Interviewer: The site on YaaA, an S4 domain-containing protein from the Terrabacteria group, mixes acidic side chains with hydrophobic and aromatic ones. How does an antibody Fv satisfy both?

Target: MKITTPYITLQQLLKLEGIVSSGGIVKAFLLEEKVYVNQERETRRGRKLYPGDHVTYDEYDLWIEAEEQHES

Starting Fv: VH: QVQLQESGPGLVKPSETLSVTCTVSGGSKISRFFSYGWIRQPPGKGLEWIGSIFNLEDTYYNPSLKSRVTISVDTSKNQFSLKLSSVTAADTAVYYCARIRLGGSSPGYSSGGNLFLHWGQGTLVTVSS VL: DIQMTQSPSTLSASVGDSVTITCRASQSISNNLAWYQQKPGKAPKLLIYKASTLRSGVPSRFSGSGSGTEFTLTISSLQPDDFATYYCQQLYSPPATFGQGTKLEIK

Folding the sequences together gives this model.
Amino acid sequence: MKITTPYITLQQLLKLEGIVSSGGIVKAFLLEEKVYVNQERETRRGRKLYPGDHVTYDEYDLWIEAEEQHES
Amino acid sequence: QVQLQESGPGLVKPSETLSVTCTVSGGSKISRFFSYGWIRQPPGKGLEWIGSIFNLEDTYYNPSLKSRVTISVDTSKNQFSLKLSSVTAADTAVYYCARIRLGGSSPGYSSGGNLFLHWGQGTLVTVSS
Amino acid sequence: DIQMTQSPSTLSASVGDSVTITCRASQSISNNLAWYQQKPGKAPKLLIYKASTLRSGVPSRFSGSGSGTEFTLTISSLQPDDFATYYCQQLYSPPATFGQGTKLEIK
């Protein structure tokens, strides 16, 4: 997954991937489902994800990458 | 890796109730954060959505079948089931179960955004005397 | 109901060819379109969602495009494994509806 900001939160990633439909259910989702960041279970929706971080859930296997800036 | 497997009788008499059960295995249990549903395909024909269950309790059915369809979940057995009543020869089809991700759609997504991620292998149900 | 119409119904091609399959929605569905591949005796497999996003593990010779009412699936450099039936599906509003299918046959 490519990002143009210094980081995104775990909640933002889950919404962008369509794994959750809204922010309102993310806390319950993270408590009931097993989401891993860098092979450790993560339950905090505000977890910051930087380039090089690895998120896994179910069949999702996502590496965070910085978007390369293109000149003219 | 999630696996889905349909089971049920392959032959059903006209006017009776068709019943198929889907067993979920292979890592993920039935979860309220996915939807589960049924699609059928008459031999040599296209795909028809039958219905889906959301949040393990909210059912949505194809209007063409709505009066005859019931979908239910048994979380203790990690299964969900389809019943289609008053069947005729037109109900002869391969019946697929599927795990559904709620896809991006219009603001009414709770009933509409069905992305069929994982399919069972299908089971043929023939309606014949 | 949103009707999905595919063309052509049958397409003959050779290994190495590039082919395009078209799907038209009866109303705008934005990018809410998926493509499935089905081989005889097998369940459909999801290839593409959001009109152009490849599912993980799908070869890059598959590509999707379109928005609104008209969408295409393109398969470049056909392989023997690509001869199958392809379905589009809208996921904009209920009921979920599929195109009638396009059978891609070896010439």

Designer: Carboxylates need polar partners to replace the water they lose, while nonpolar patches need a close fit. All structures and binding outcomes here are predicted from models of the complex, not measured. Numbering runs sequentially along each chain.

At the start, VH Ser31, Arg32 and Phe33 in CDR-H1 meet the target's Ala28 to Glu33 stretch. VH Arg99, Arg101 and His118 in CDR-H3 reach target Asp58, Tyr60 and Glu59, respectively.

Interviewer: Taking that as the working design, what do VH F33Y and Y109K do?

Designer: The pair is predicted to be neutral, so the working design stands. VH Phe33 rests against target Ala28, Phe29, Glu32 and Glu33. Tyrosine adds a hydrogen bond to Glu32 but loses Ala28, perhaps an even trade. VH position 109 has no stable contact either way.

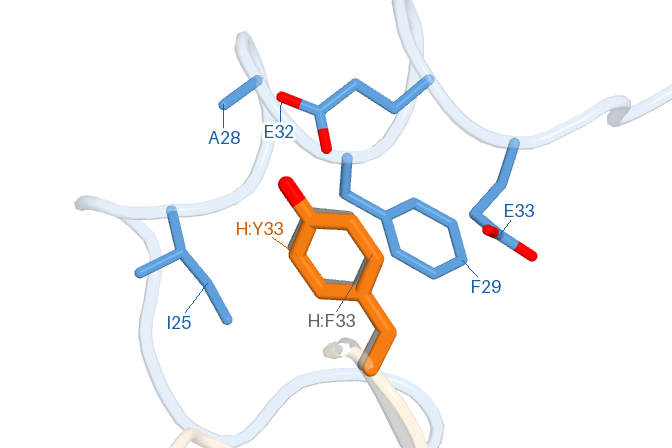
VH F33Y beside target Phe29, Glu32 and Glu33, with the old side chain gray, the new one orange and target residues blue. Each close-up shows one of several predicted models, with close polar atoms joined by dashes; the text goes by what most predictions agree on, which may be fewer bonds.

Interviewer: And VH R32K with R99L?

Designer: Predicted affinity falls. VH Arg32 forms a salt bridge with target Glu32, and VH Arg99 with target Asp58. Lysine keeps the charge with less reach, while leucine removes it. The model cannot place this candidate reliably, so the new contacts are unknown.

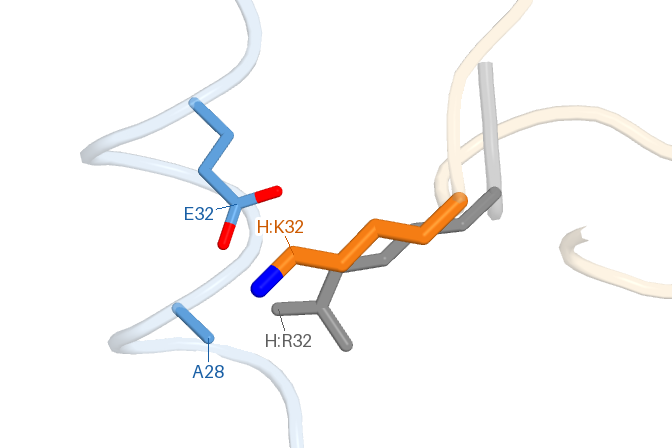
VH R32K near target Ala28 and Glu32, with the candidate overlaid on the earlier pose.

Interviewer: What about VH S31N and F33M?

Designer: That candidate is less likely to bind, by the model. VH Ser31 hydrogen-bonds to target Glu33, and flexible methionine may be a poor substitute for the flat ring of VH Phe33. With the pose uncertain, that remains an inference.

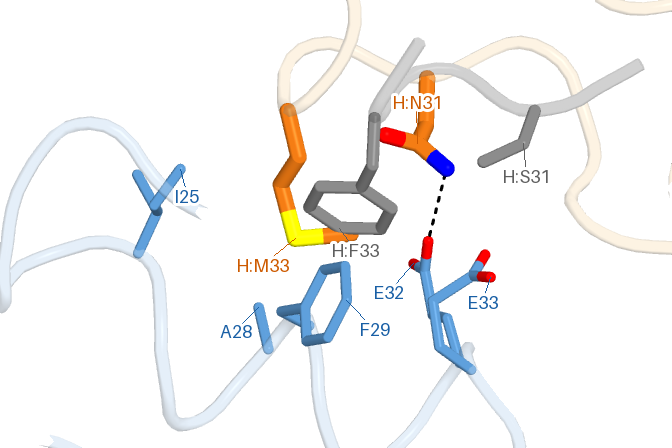
VH F33M and S31N with target Ala28, Phe29, Glu32 and Glu33.

Interviewer: Suppose we make VH R32Y and F34L.

Designer: The combination is predicted to be deleterious. Tyrosine cannot keep the salt bridge to target Glu32, and leucine replaces the ring lying against target Tyr57. No dependable pose emerges to show which matters more.

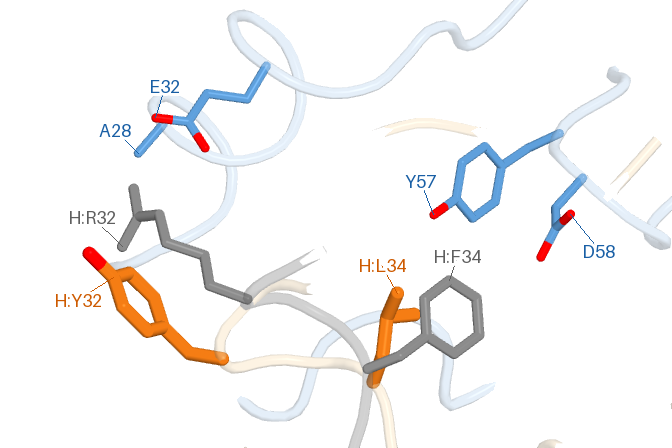
VH F34L and R32Y with target Glu32, Tyr57 and Asp58.

Interviewer: How do VH R32K, F33S, F34L and Y109F fare together?

Designer: Predicted affinity drops, and the placement is unresolved. CDR-H1 gives up the arginine facing target Glu32 and the rings touching target Phe29 and Tyr57, plausibly too much at once. VH Tyr109 has no lasting contact to lose.

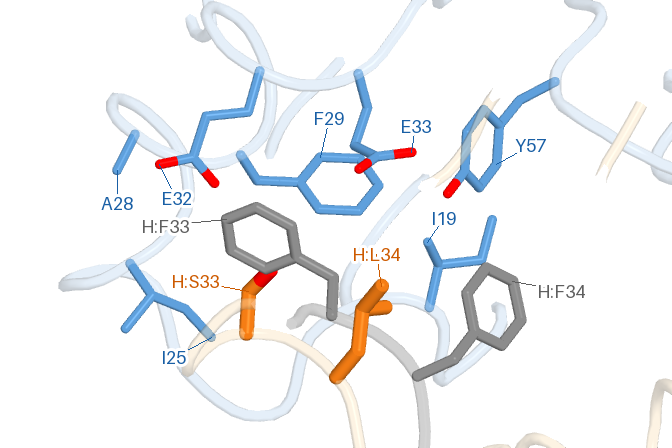
VH F33S and F34L with target Ala28, Phe29, Glu33 and Tyr57.

Interviewer: What happens with VH S31D and R99S?

Designer: By the model, binding becomes less likely. Aspartate puts a negative charge where serine bonds to target Glu33, and the arginine paired with target Asp58 disappears. Both seem ill suited to an acidic surface, though there is no trustworthy pose to check.

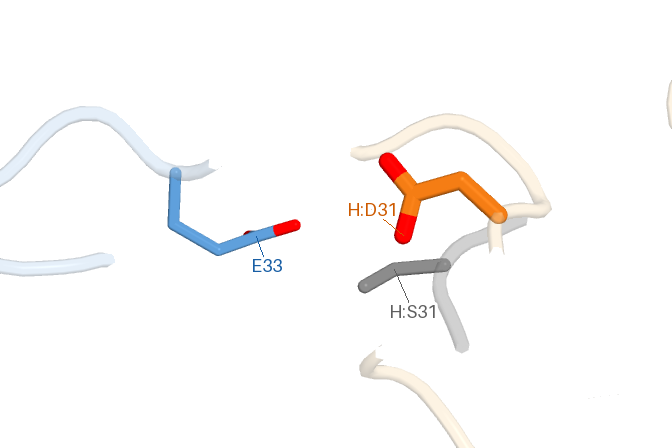
VH S31D near target Glu33, with the candidate overlaid on the earlier pose.

Interviewer: Take VH F54I in CDR-H2, with L102F, S111N and L117E in CDR-H3.

Designer: Predicted affinity rises sharply, and this becomes the working design. VH Leu102 only grazes target Gly18, whereas phenylalanine covers Gly18, Val20 and Ser21 and makes a backbone-to-backbone hydrogen bond with Gly18. Glycine has no side chain, which may let the ring settle close.

VH Asn111 newly touches target Ser21, and VH Glu117 hydrogen-bonds to target Tyr60 despite the like charge of nearby Glu59. VH Ile54 makes no persistent contact. Elsewhere, VH Asn55 bonds to target Ser21, and VH Phe34 moves from target Tyr57 to Glu33. No replacement can take sole credit.

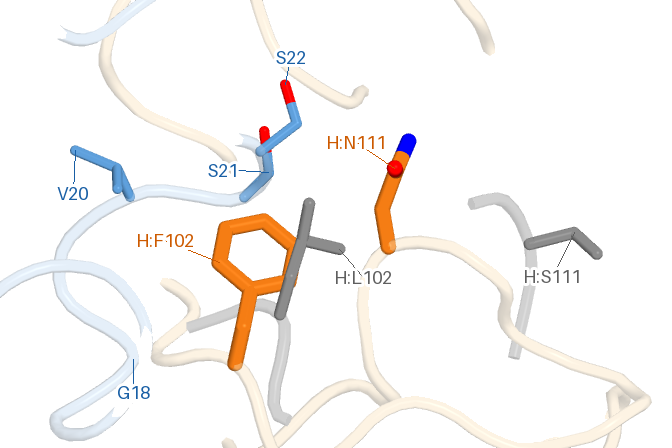
VH L102F and S111N with target Gly18, Val20 and Ser21, with the old binder overlaid on the new pose.

Interviewer: From there, what about VH G104F and G112V?

Designer: They are predicted to be deleterious. Neither glycine holds a contact. VH Phe104 just brushes target Lys15 and Leu16, and VH Val112 finds no partner. The contacts don't explain the loss, though replacing glycines can restrict a loop's shape.

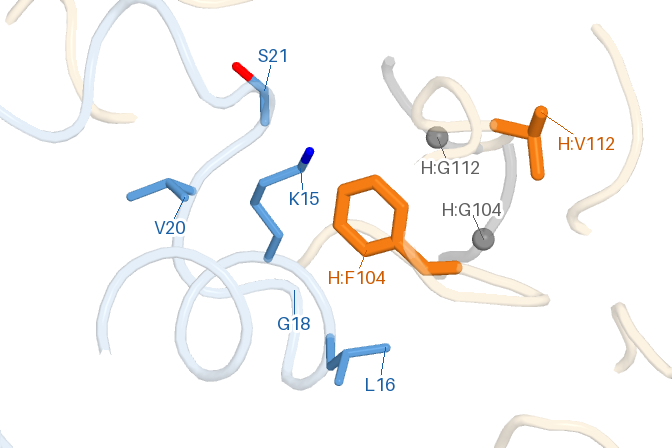
VH G104F and G112V with target Lys15, Leu16 and Ser21.

Interviewer: And VH S35G with Y109S?

Designer: Here predicted affinity falls. Neither position engages the target before or after, yet VH Asn55 and Asn111 both lose hold of target Ser21. The effect is presumably indirect, through loop shape.

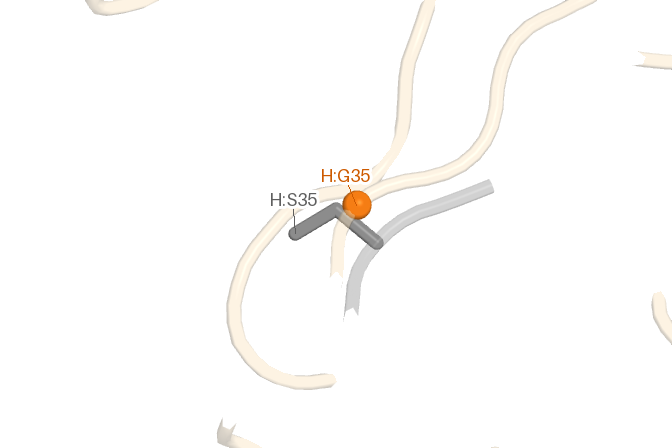
VH S35G, with no target residue close enough to be drawn.

Interviewer: Consider VH F34R, I54F, F102L and N111G.

Designer: This candidate is far less likely to bind, by the model. VH Arg34 trades contact with target Glu33 for a hydrogen bond to Tyr57 and a salt bridge to Asp58, but the pose shifts. VH Leu102 lies against target Ile19 and Tyr57, leaving the Gly18 backbone bond to VH Gly103. VH Asn55 and Gly111 miss target Ser21, VH Arg101 loses the target Glu17 backbone, and VH position 54 stays clear. A weakened grip on the Gly18 to Ser21 loop may outweigh the new salt bridge.

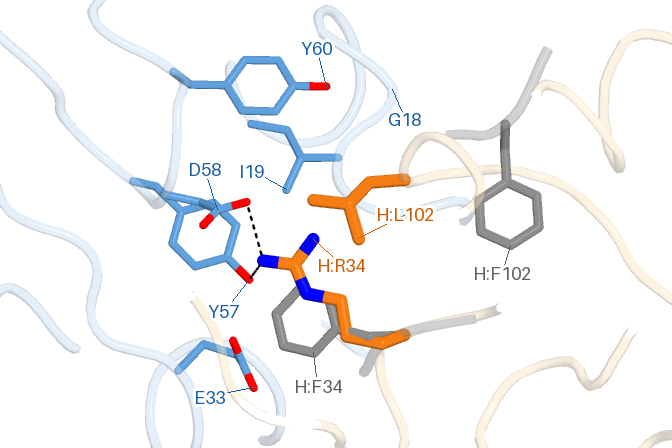
VH F102L and F34R with target Gly18, Ile19, Tyr57 and Asp58, with the old binder overlaid on the new pose.

Interviewer: What if VH G104F is paired with the framework replacement VL Y49M?

Designer: That pairing is predicted to be beneficial, and both carry into the working design. VH Phe104 skims target Leu16, while VL Met49 gives up the tyrosine's faint contact with target Glu17. So little contact doesn't explain the gain. Since G104F does poorly alongside G112V, its partner replacement evidently matters.

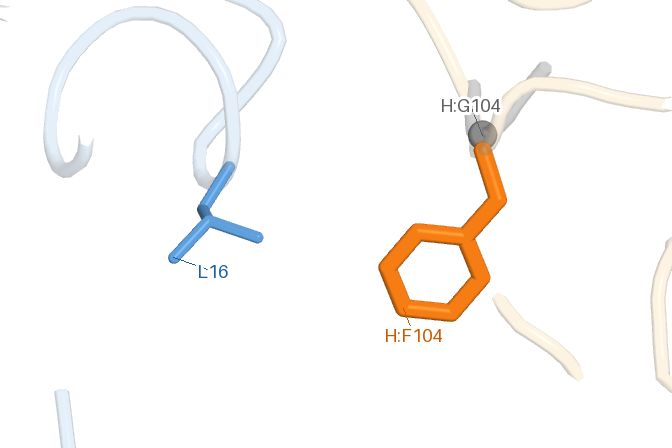
VH G104F beside target Leu16.

Interviewer: How about VH F34R with Y109S?

Designer: Predicted affinity rises, and the working design takes both. VH position 34 leaves target Glu33, with arginine lying against Tyr57, hydrogen-bonding to it and forming a salt bridge with Asp58. A long chain with a charged tip suits an aromatic ring beside an acid. VH Ser109 gains a backbone hydrogen bond with target Lys15.

VH Asn55, Arg99 and Phe104 also pick up target Ile25, Tyr60 and Lys15, respectively, while VH Asn111 leaves target Ser21. Both replacements appear earlier in poorer candidates, so their value seems to depend on context.

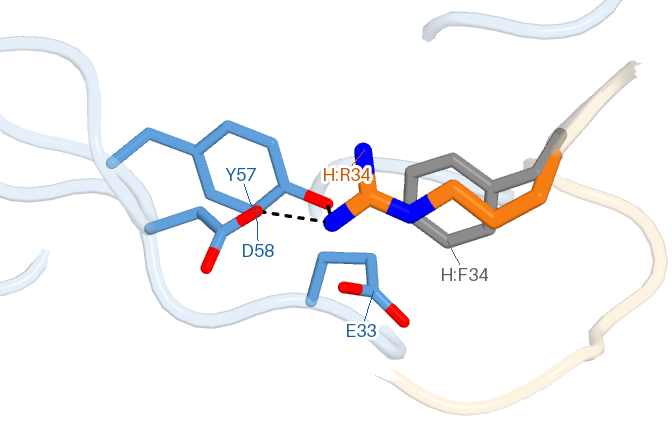
VH F34R with target Glu33, Tyr57 and Asp58.

Interviewer: What do VH I54L and R101K do?

Designer: They are predicted to be strongly deleterious. VH Arg101 bonds to the backbone of target Glu17, forms a salt bridge with its side chain, and rests against Gly18 and Tyr60. Lysine keeps only the backbone bond, suggesting that arginine's broad, flat tip matters beyond its charge. But VH position 54 also loses a light touch on target Ser21, and the recently gained contacts with target Ile25, Tyr60 and Lys15 vanish, so the blame may be shared.

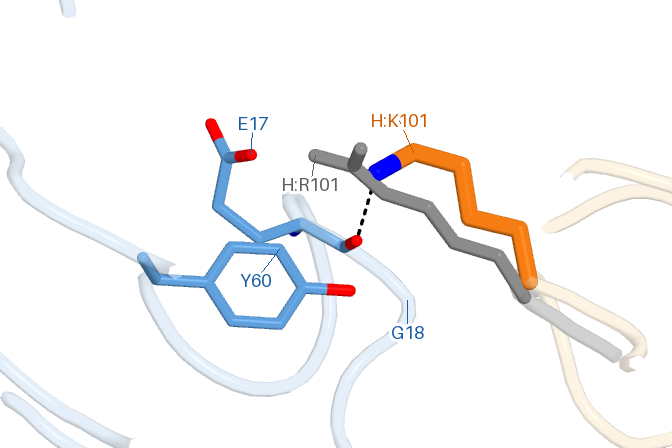
VH R101K with target Glu17, Gly18 and Tyr60.

Interviewer: And VH R34N, F102L, F104N and E117A?

Designer: The model makes binding much less likely. These replace the side chains meeting target Tyr57 and Asp58, the Gly18 loop, Lys15 and Tyr60. Each substitute is smaller and probably reaches less far, but no pose is secure enough to tell.

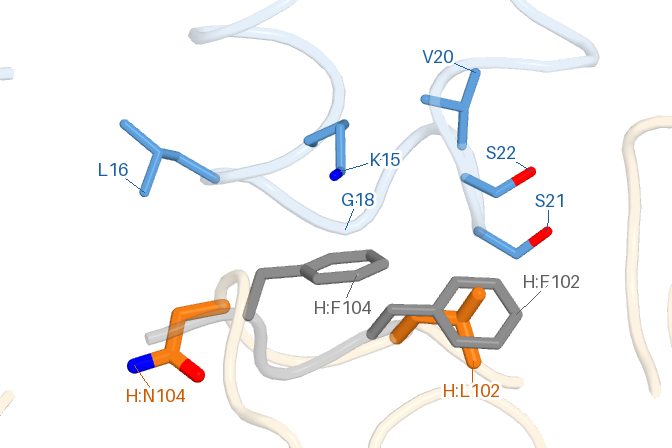
VH F102L and F104N with target Lys15, Gly18, Val20 and Ser21.

Interviewer: What about VH R101S with P107R?

Designer: Predicted affinity falls steeply, with no reliable placement. Serine lacks the arginine's charge and reach toward target Glu17 and Tyr60. VH Pro107 nestles against target Gln12 and Leu16, with a backbone hydrogen bond to Lys15. Arginine there could loosen the loop and bring like charges together.

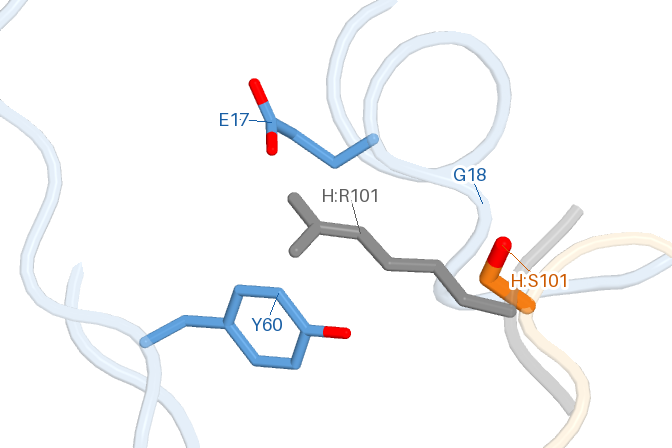
VH R101S with target Glu17, Gly18 and Tyr60.

Interviewer: Which design comes out best overall?

Designer: The one carrying VH F34R, F54I, L102F, G104F, Y109S, S111N and L117E, plus VL Y49M. Its predicted affinity is far above the start's, and its modeled interface is confident.

Final Fv: VH: QVQLQESGPGLVKPSETLSVTCTVSGGSKISRFRSYGWIRQPPGKGLEWIGSIINLEDTYYNPSLKSRVTISVDTSKNQFSLKLSSVTAADTAVYYCARIRFGFSSPGSSNGGNLFEHWGQGTLVTVSS VL: DIQMTQSPSTLSASVGDSVTITCRASQSISNNLAWYQQKPGKAPKLLIMKASTLRSGVPSRFSGSGSGTEFTLTISSLQPDDFATYYCQQLYSPPATFGQGTKLEIK

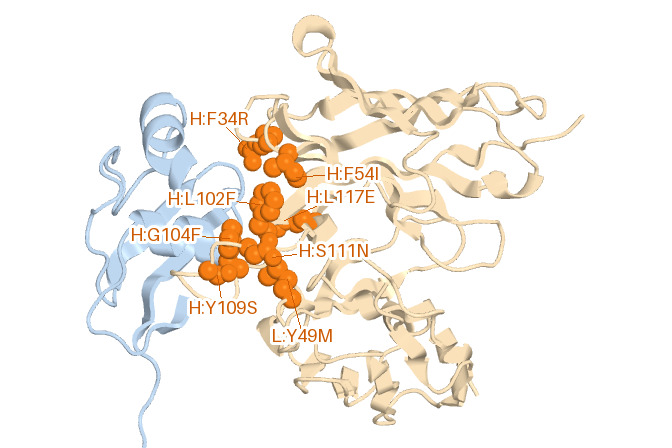
The final complex, with the target pale blue, the binder pale orange and side chains that differ from the start as orange spheres.

Interviewer: So what does this target want from a binder?

Designer: The predictions favor arginines facing its acids: VH Arg32 for target Glu32, VH Arg34 and Arg99 for target Asp58, and VH Arg101 for target Glu17. They favor an aromatic ring at VH 33 against target Phe29, and phenylalanine at VH 102 over target Gly18 to Ser21.

Around these, VH Phe104, Pro107 and Ser109 meet target Lys15, while VH Asn55, Glu117 and His118 hydrogen-bond to target Ser21, Tyr60 and Glu59, respectively. VL Lys50 bonds to the backbone of target Leu16.

The predictions argue against shortening or neutralizing those arginines, shrinking the rings at VH 33 and 102, or assuming that residues without contacts are free to change. Because the replacements come in groups, the support is firmer for these combinations than for any single residue.